# A minibinder on the strands and loops of signal peptidase I

The binder covers a surface of signal peptidase I from Verrucomicrobiaceae made of exposed strands, glycine-rich loops and a short aromatic stretch of helix. A 76-residue minibinder with three helices and one short strand, it meets this surface mainly through its strand and second helix. All structures and binding effects here are computed predictions, and none has been measured.

Target sequence: MAKNKMPIKMISRSFAAVVIVASLVGCTKKKMRYESASMEPAIKSGEVIYVDLKAYSGVGPIRWDVVVFESPVGGGGHWASRVVGLPGETIDIRSGNVVIDGKEETLPPRLSIGGYKLPKGDLASSAPGPVSFPFKIPAGSYFVLGDNVGNALDSRYWGGLDDAKILGKVPGK

Starting binder sequence: QSKKEKLADLFMGVVDFDDDESEEKKKKKKKKRKKQLRAIVKFMRRLLKYYKKNGKLSERGARDFADLIADMAAFL

The two are predicted to dock like this:
Amino acid sequence: MAKNKMPIKMISRSFAAVVIVASLVGCTKKKMRYESASMEPAIKSGEVIYVDLKAYSGVGPIRWDVVVFESPVGGGGHWASRVVGLPGETIDIRSGNVVIDGKEETLPPRLSIGGYKLPKGDLASSAPGPVSFPFKIPAGSYFVLGDNVGNALDSRYWGGLDDAKILGKVPGK
Amino acid sequence: QSKKEKLADLFMGVVDFDDDESEEKKKKKKKKRKKQLRAIVKFMRRLLKYYKKNGKLSERGARDFADLIADMAAFL
């Protein structure tokens, strides 16, 4: 009952910026340090990632891509999440599984620890977002989830991700 | 690291990194971080209000959510 304080160290790990010097061969990847645990195990907290800024020139993300995008809540930051739903699809979450257009999806191996489950912990499991399920994804928008599904502030809470906010792809994740 | 500390870490987003951290750039980064955290806290408060209004949280869930928000806000 007397454990109301969180260590200051948690907040100090939240923010940092890393700049990649572009090579003479026209490299368009941007070096970033990911401070959140929301994409574990695919991206560890503190891990340096490389964002391909030209991955989506002319085409949008495909399912299971990890995308970096502008914060959907403002404030000028960038977040990362995995694309689960594509424009026009209807997403539902049943018994810990993602359901797309009424059909349960076989998840990529990194996410296949029994499928997507309801968030664990009192806060996440008791607090479904204002997003109603099944959720119809608007044209030009995506539905994204953090790989650490119990501990991510993703489309379940703020809805569709506008394609205009997508900065690029984290390859190989 | 406590369980609550880990949960709060998981709601933080990615931010840009700068390899060269002069004292001037550290001050700018700290301002950006506060702006980002302020936006997250504002959104989380609206979520809590929505969940309470719509009966989506138990009493324990609402306290835990409010505590998380308060802990994040203490670093503003």

Each step edits the parent sequence, meaning the best binder so far, and is compared with it.

## The outer helices and the strand

Q: In step 1, what do p.Arg60Glu and p.Phe65Val do?

A: Predicted stability stays about the same, so the parent sequence is kept. Both positions are in the binder's third helix. Neither residue at 60 holds a steady contact, and the smaller valine at 65 still rests against target Leu123, suggesting that an aromatic ring is unnecessary there.

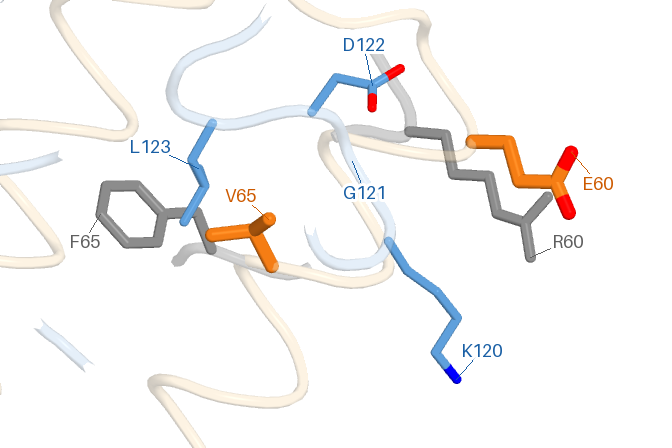
Edits p.Phe65Val and p.Arg60Glu near target Lys120 to Leu123, with old side chains gray, new ones orange and target residues blue. Only one of the repeated predictions is pictured each time, with dashes for its possible hydrogen bonds; the discussion ignores those that don't recur across predictions.

Q: Step 2 combines p.Leu10Ala, p.Arg33Ile, p.Tyr51Gln and p.Phe75Tyr. What follows?

A: The set is predicted to destabilize the complex and is dropped. In the binder's second helix, Gln51 hydrogen-bonds to the backbone of target Pro128 and Gly129 but loses tyrosine's packing against Gly129. Binder Ala10 keeps its backbone bond to target Ser36, while positions 33 and 75 make no steady contact. These small differences leave the cause unclear.

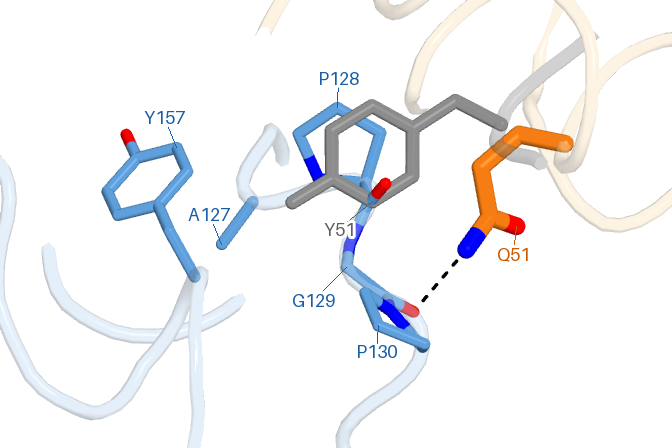
Edit p.Tyr51Gln beside target Pro128, Gly129 and Pro130.

Q: How do p.Leu10Gln, p.Val14His, p.Leu47Ile and p.Lys56Ala fare in step 3?

A: They are predicted to destabilize the complex and are not kept. On the binder's strand, Val14 sits among target Met32, Tyr34, His78 and Trp79. The larger, polar histidine pairs with target Glu35 instead, and binder Val15 takes over part of the vacated site, suggesting that the strand slips. Binder Ile47 also loses target Tyr157, so the blame may be shared.

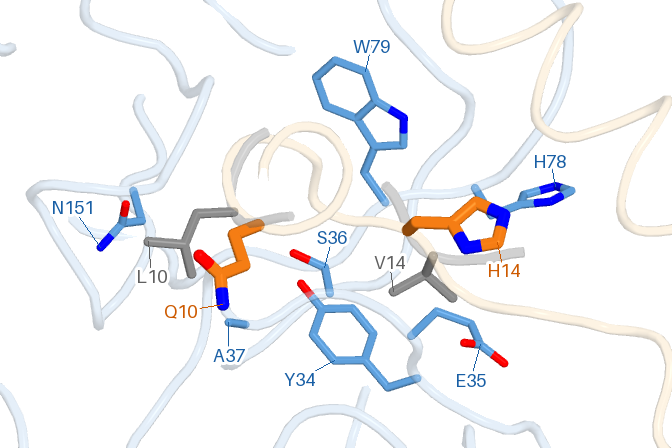
Edits p.Val14His and p.Leu10Gln with target Tyr34 to Ala37, His78 and Trp79.

Q: What happens in step 4, with p.Lys4Leu, p.Phe11Ile, p.Gln36Glu and p.Asp64Leu?

A: The complex is predicted to be about as stable as before, and the parent sequence stays. Binder Glu36 lies against target Gly77 just as glutamine does, so the charge seems tolerated. In the binder's first loop, Ile11 gives up phenylalanine's contact with target Ala152, with no evident net cost.

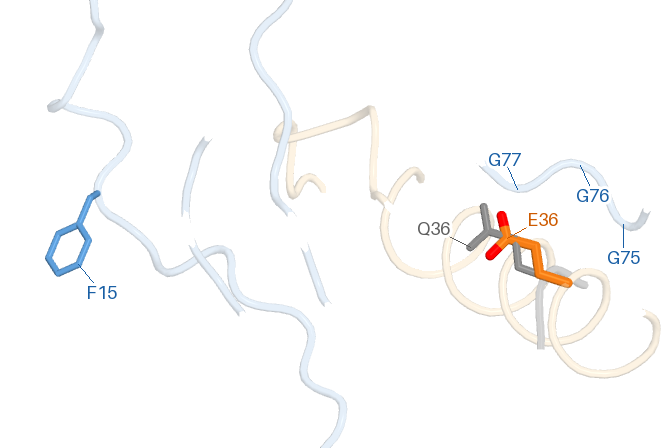
Edit p.Gln36Glu beside target Gly75, Gly76 and Gly77.

## Along the edge of the target's sheet

Q: Step 5 brings p.Phe17Leu and p.Phe75Leu. What is the result?

A: Predicted stability hardly moves, and neither edit is kept. Just past the binder's strand, Phe17 lies against target Met32 and Arg33. Leucine, also hydrophobic, covers both and adds Lys31. Binder position 75 still has no lasting contact.

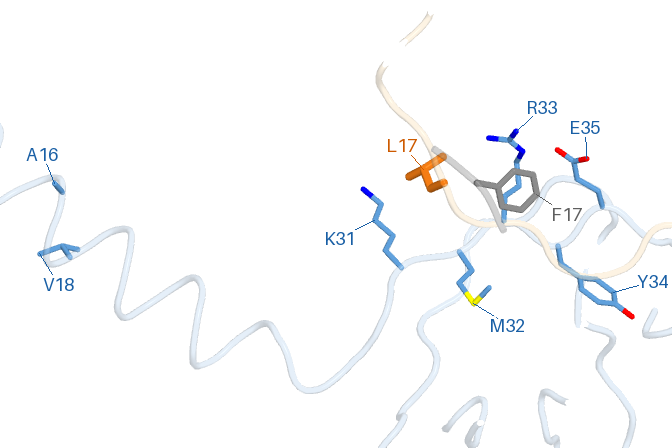
Edit p.Phe17Leu alongside target Lys31 to Glu35.

Q: What comes of p.Val15Ile, p.Tyr51Asn, p.Arg60Gln and p.Leu68Ala in step 6?

A: They are predicted to leave stability much the same, so the parent sequence stands. Binder Ile15 only grazes target Glu35, where valine packs. Binder Asn51 keeps the hydrogen bond to the backbone of target Gly129, so tyrosine's ring appears dispensable. The salt bridge from binder Asp16 to target Lys30 also disappears.

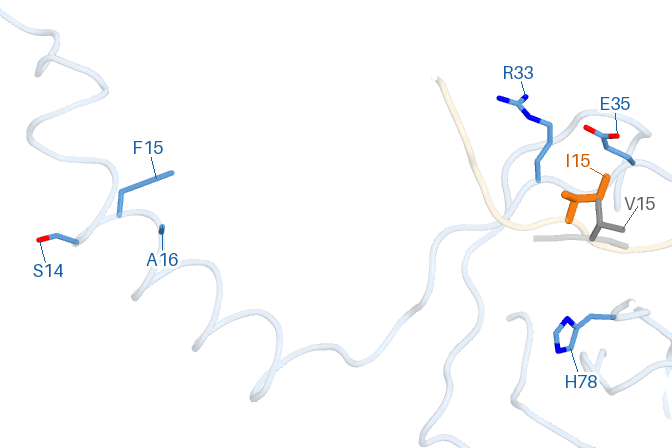
Edit p.Val15Ile near target Arg33, Glu35 and His78.

Q: In step 7, how does the complex respond to p.Phe17Asp and p.Arg60Lys?

A: No clear change in stability is predicted, and the pair is set aside. The short, charged binder Asp17 merely brushes target Lys31 and Met32, while Lys60 holds no contact. Hydrophobic packing at 17 therefore seems to contribute little in this parent sequence.

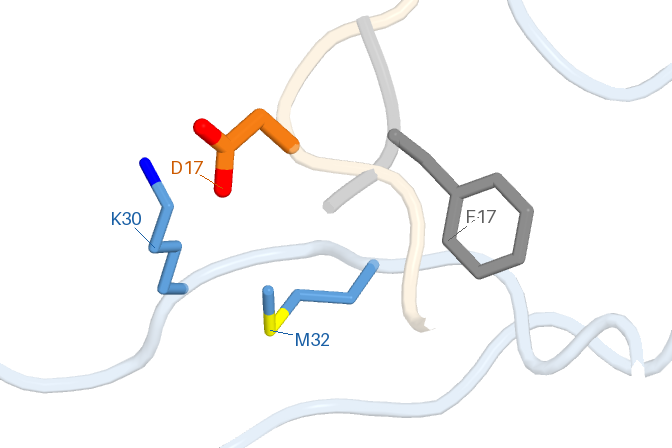
Edit p.Phe17Asp near target Lys30 and Met32, with the old binder overlaid on the new pose.

Q: What about p.Phe17Met and p.Leu68Ile in step 8?

A: The predicted effect is neutral, and the parent sequence is retained. Flexible binder Met17 extends its contacts to target Lys31 and Val48, and binder Ile68 skims target Lys120. Touching more of the target brings no apparent gain here.

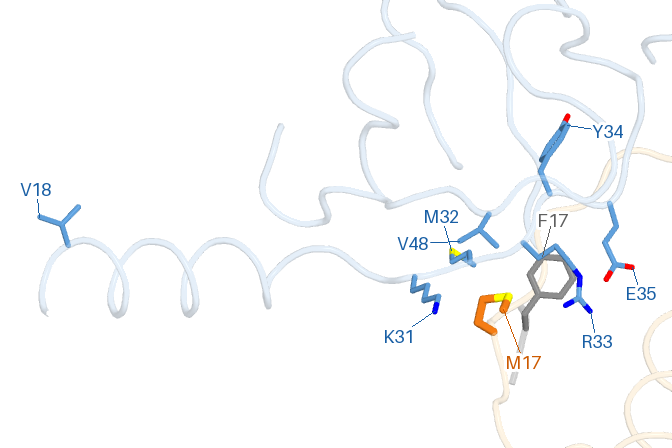
Edit p.Phe17Met with target Lys31, Met32, Arg33 and Val48.

Q: Step 9 tries p.Lys4Glu, p.Leu10Gln, p.Phe17Tyr and p.Phe75Leu. How does it turn out?

A: The edits are predicted neither to stabilize nor to destabilize the complex appreciably, and none is carried forward. Binder Tyr17 adds a backbone hydrogen bond with target Lys31 and reaches Val48, while binder Met12 loses its backbone bond to target Ser36. Binder Gln10 keeps its own bond to that serine, which suggests that this edit alone does not account for step 3.

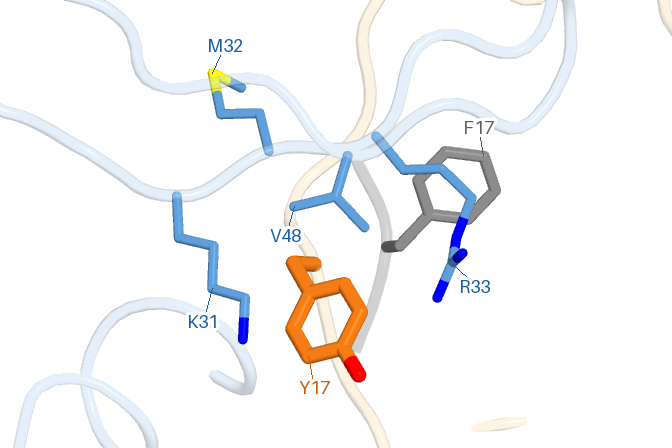
Edit p.Phe17Tyr with target Lys31 to Arg33 and Val48, the old binder overlaid on the new pose.

## Around the target's aromatic patch

Q: What do p.Arg33Tyr and p.Ile40Ala do in step 10?

A: The pair is predicted to destabilize the complex and is discarded. In the binder's second helix, Ile40 packs against target Trp79, whereas the small alanine only brushes Val73. The binder shifts, and its residues 10 and 12 lose their backbone bonds to target Ser36. Alanine may leave a gap, though binder Tyr33 could contribute despite having no steady contact.

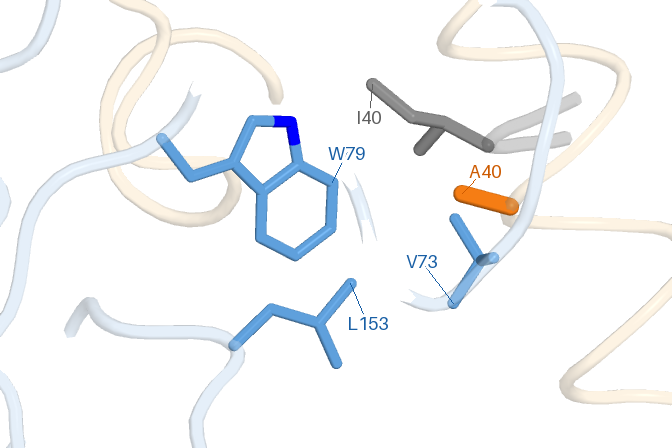
Edit p.Ile40Ala among target Val73, Trp79 and Leu153.

Q: Step 11 introduces p.Leu7Glu, p.Leu37Phe, p.Phe43Tyr and p.Lys56Arg. What is the effect?

A: A large destabilization is predicted, so the parent sequence remains. Binder Phe43 nestles among target Val73, Leu153, Tyr157 and Trp158. Tyrosine hydrogen-bonds to the Tyr157 backbone but keeps only the Val73 packing, and binder Arg56 bonds to the backbone of target Gly129. A hydroxyl plausibly suits this hydrophobic site poorly, although the edits at 7 and 37, which lack steady target contacts, could disturb the binder's fold.

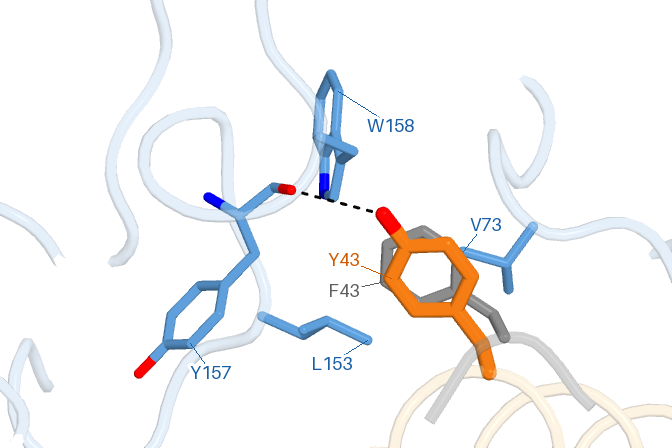
Edit p.Phe43Tyr among target Val73, Leu153, Tyr157 and Trp158.

Q: How do p.Lys6Arg, p.Leu7Ala, p.Asp9Asn and p.Ile40Thr fare in step 12?

A: They are predicted to stabilize the complex greatly, and this design becomes the parent sequence. In the binder's first helix, Arg6 now engages target Asn151. Binder Asn9 hydrogen-bonds to target Ser36, Ala37 and Asn151, where aspartate made only glancing contact. An amide can both donate and accept hydrogen bonds, which may suit these loops.

Binder Leu10 also settles against target Ala152 and Leu153. Binder Ala7 has no steady contact and Thr40 only grazes target Trp79, so close packing at 40 is apparently not essential. No edit can be credited alone.

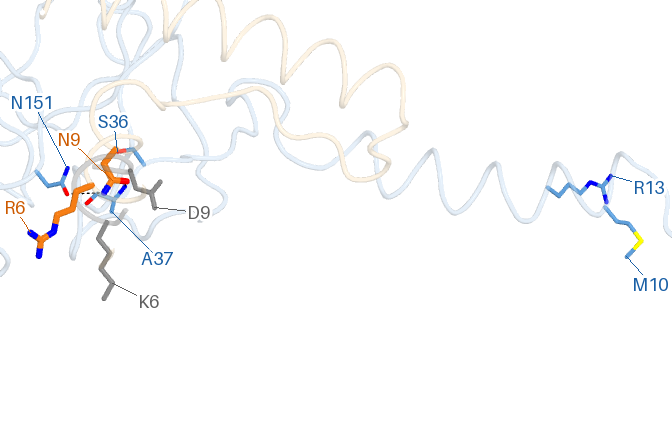
Edits p.Asp9Asn and p.Lys6Arg with target Ser36, Ala37 and Asn151.

## The strand and its neighbouring loops

Q: In step 13, what follows from p.Val15Ile and p.Ala39Val?

A: These edits are predicted to destabilize the complex sharply and are dropped. Binder Ile15 keeps its backbone pairing with target Arg33 but loses the packing there. Binder Val39 meets target Val73, Gly74 and Gly75, where alanine meets only Gly74, and binder Asn9 loses target Ala37. Crowding at 39 is a reasonable suspect, since step 6 tolerates Ile15, albeit in a different parent sequence.

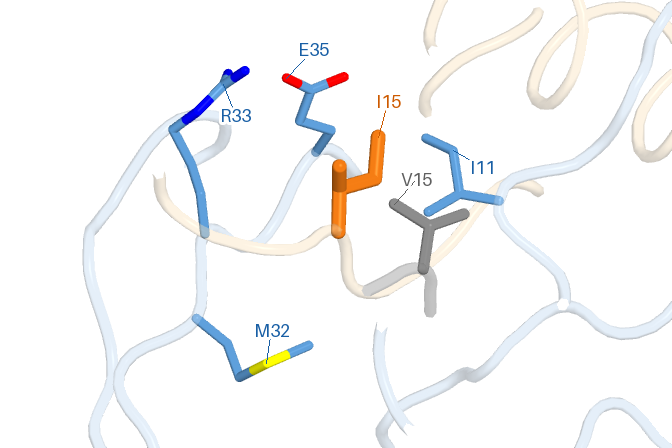
Edit p.Val15Ile beside target Met32, Arg33 and Glu35.

Q: What results from p.Gln1Arg, p.Arg6Glu, p.Asp16Ala and p.Leu47Thr in step 14?

A: The predicted complex is strongly destabilized, and the step 12 design stays. Binder Glu6 loses target Asn151, Ala16 cannot form the salt bridge to target Lys30, and Thr47 trades target Tyr157 for Pro130. Any of these may matter, though step 6 loses the same salt bridge without a net penalty.

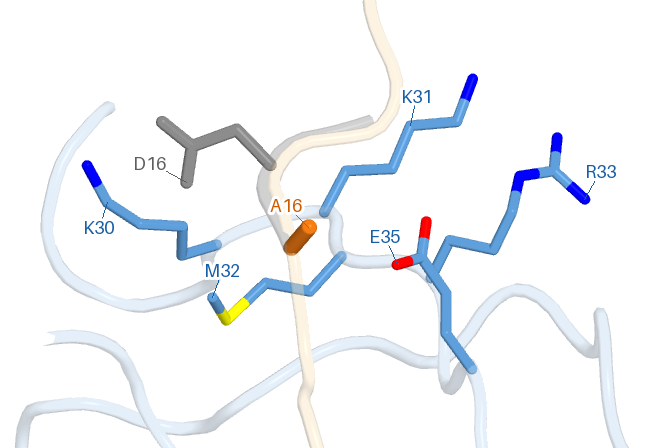
Edit p.Asp16Ala along target Lys30 to Arg33.

Q: Step 15 pairs p.Arg6His with p.Met12Gln. What happens?

A: Together they are predicted to stabilize the complex, giving a new parent sequence. In the loop before the binder's strand, Met12 rests on target Glu35. Glutamine instead fits among target Ser36, Ser38, Trp79 and Leu153, hydrogen-bonding to the last two. Binder His6 exchanges target Asn151 for a bond to the Gly150 backbone. Glutamine's polar tip probably suits this partly polar niche, but the two edits are not tested separately.

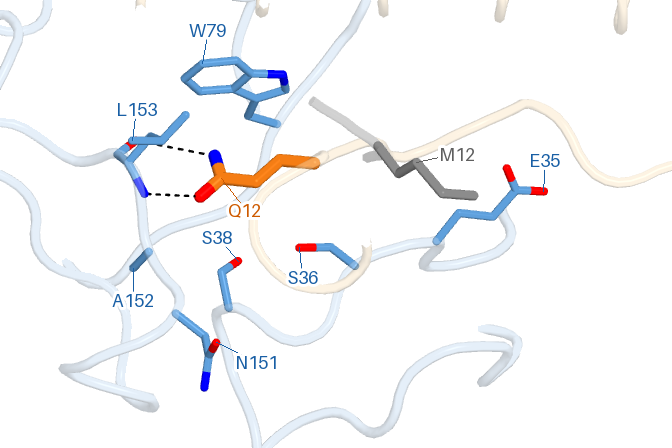
Edit p.Met12Gln with target Ser36, Ser38, Trp79 and Leu153.

Q: What do p.Gln12Leu, p.Val14Ser, p.Gln36Glu and p.Lys56Pro do in step 16?

A: They are predicted to destabilize the complex severely and are not kept. Binder Leu12 loses glutamine's packing and hydrogen bonds. The small, polar binder Ser14 gives up valine's hydrophobic site and its backbone pairing with target His78. These losses are the likeliest causes, since binder Glu36 still meets target Gly77 and position 56 scarcely reaches the target either way.

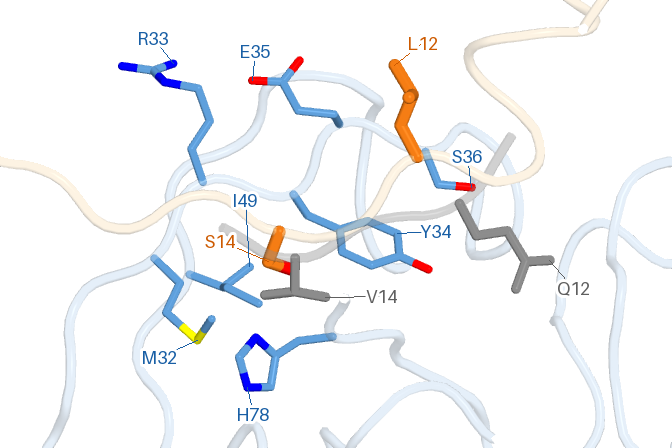
Edits p.Val14Ser and p.Gln12Leu with target Met32 to Ser36 and His78.

## The whole interface

The best design comes from step 15 and is predicted to form a far more stable complex than the starting binder. It carries p.Lys6His, p.Leu7Ala, p.Asp9Asn, p.Met12Gln and p.Ile40Thr.

Final binder sequence: QSKKEHAANLFQGVVDFDDDESEEKKKKKKKKRKKQLRATVKFMRRLLKYYKKNGKLSERGARDFADLIADMAAFL

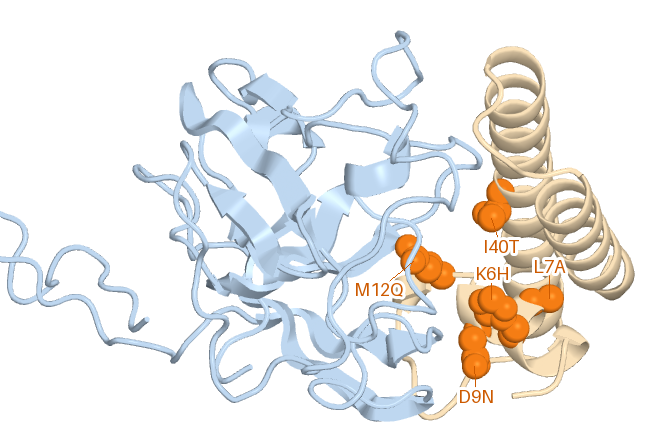
The final complex, with the target pale blue, the binder pale orange and side chains that differ from the start as orange spheres.

The predictions favor a binder strand that pairs with the backbone of target Lys31, Arg33 and Glu35, anchored by a compact hydrophobic Val14 near target Tyr34 and Trp79. Ahead of it, they favor hydrogen-bonding side chains: His6 toward target Gly150, Asn9 by target Ala37 and Asn151, and Gln12 between target Ser36, Trp79 and Leu153. On the binder's second helix, they favor a small Ala39 against the target's glycine-rich loop, with nonpolar Phe43 and Leu47 on target Tyr157.

Binder positions 17 and 60 appear permissive in the starting design. Although every edit is tested alongside others, the predictions argue against polar residues at binder position 14, a hydroxyl on the ring at 43, extra bulk at 39, glutamate at 6, and giving up Gln12 or Leu47.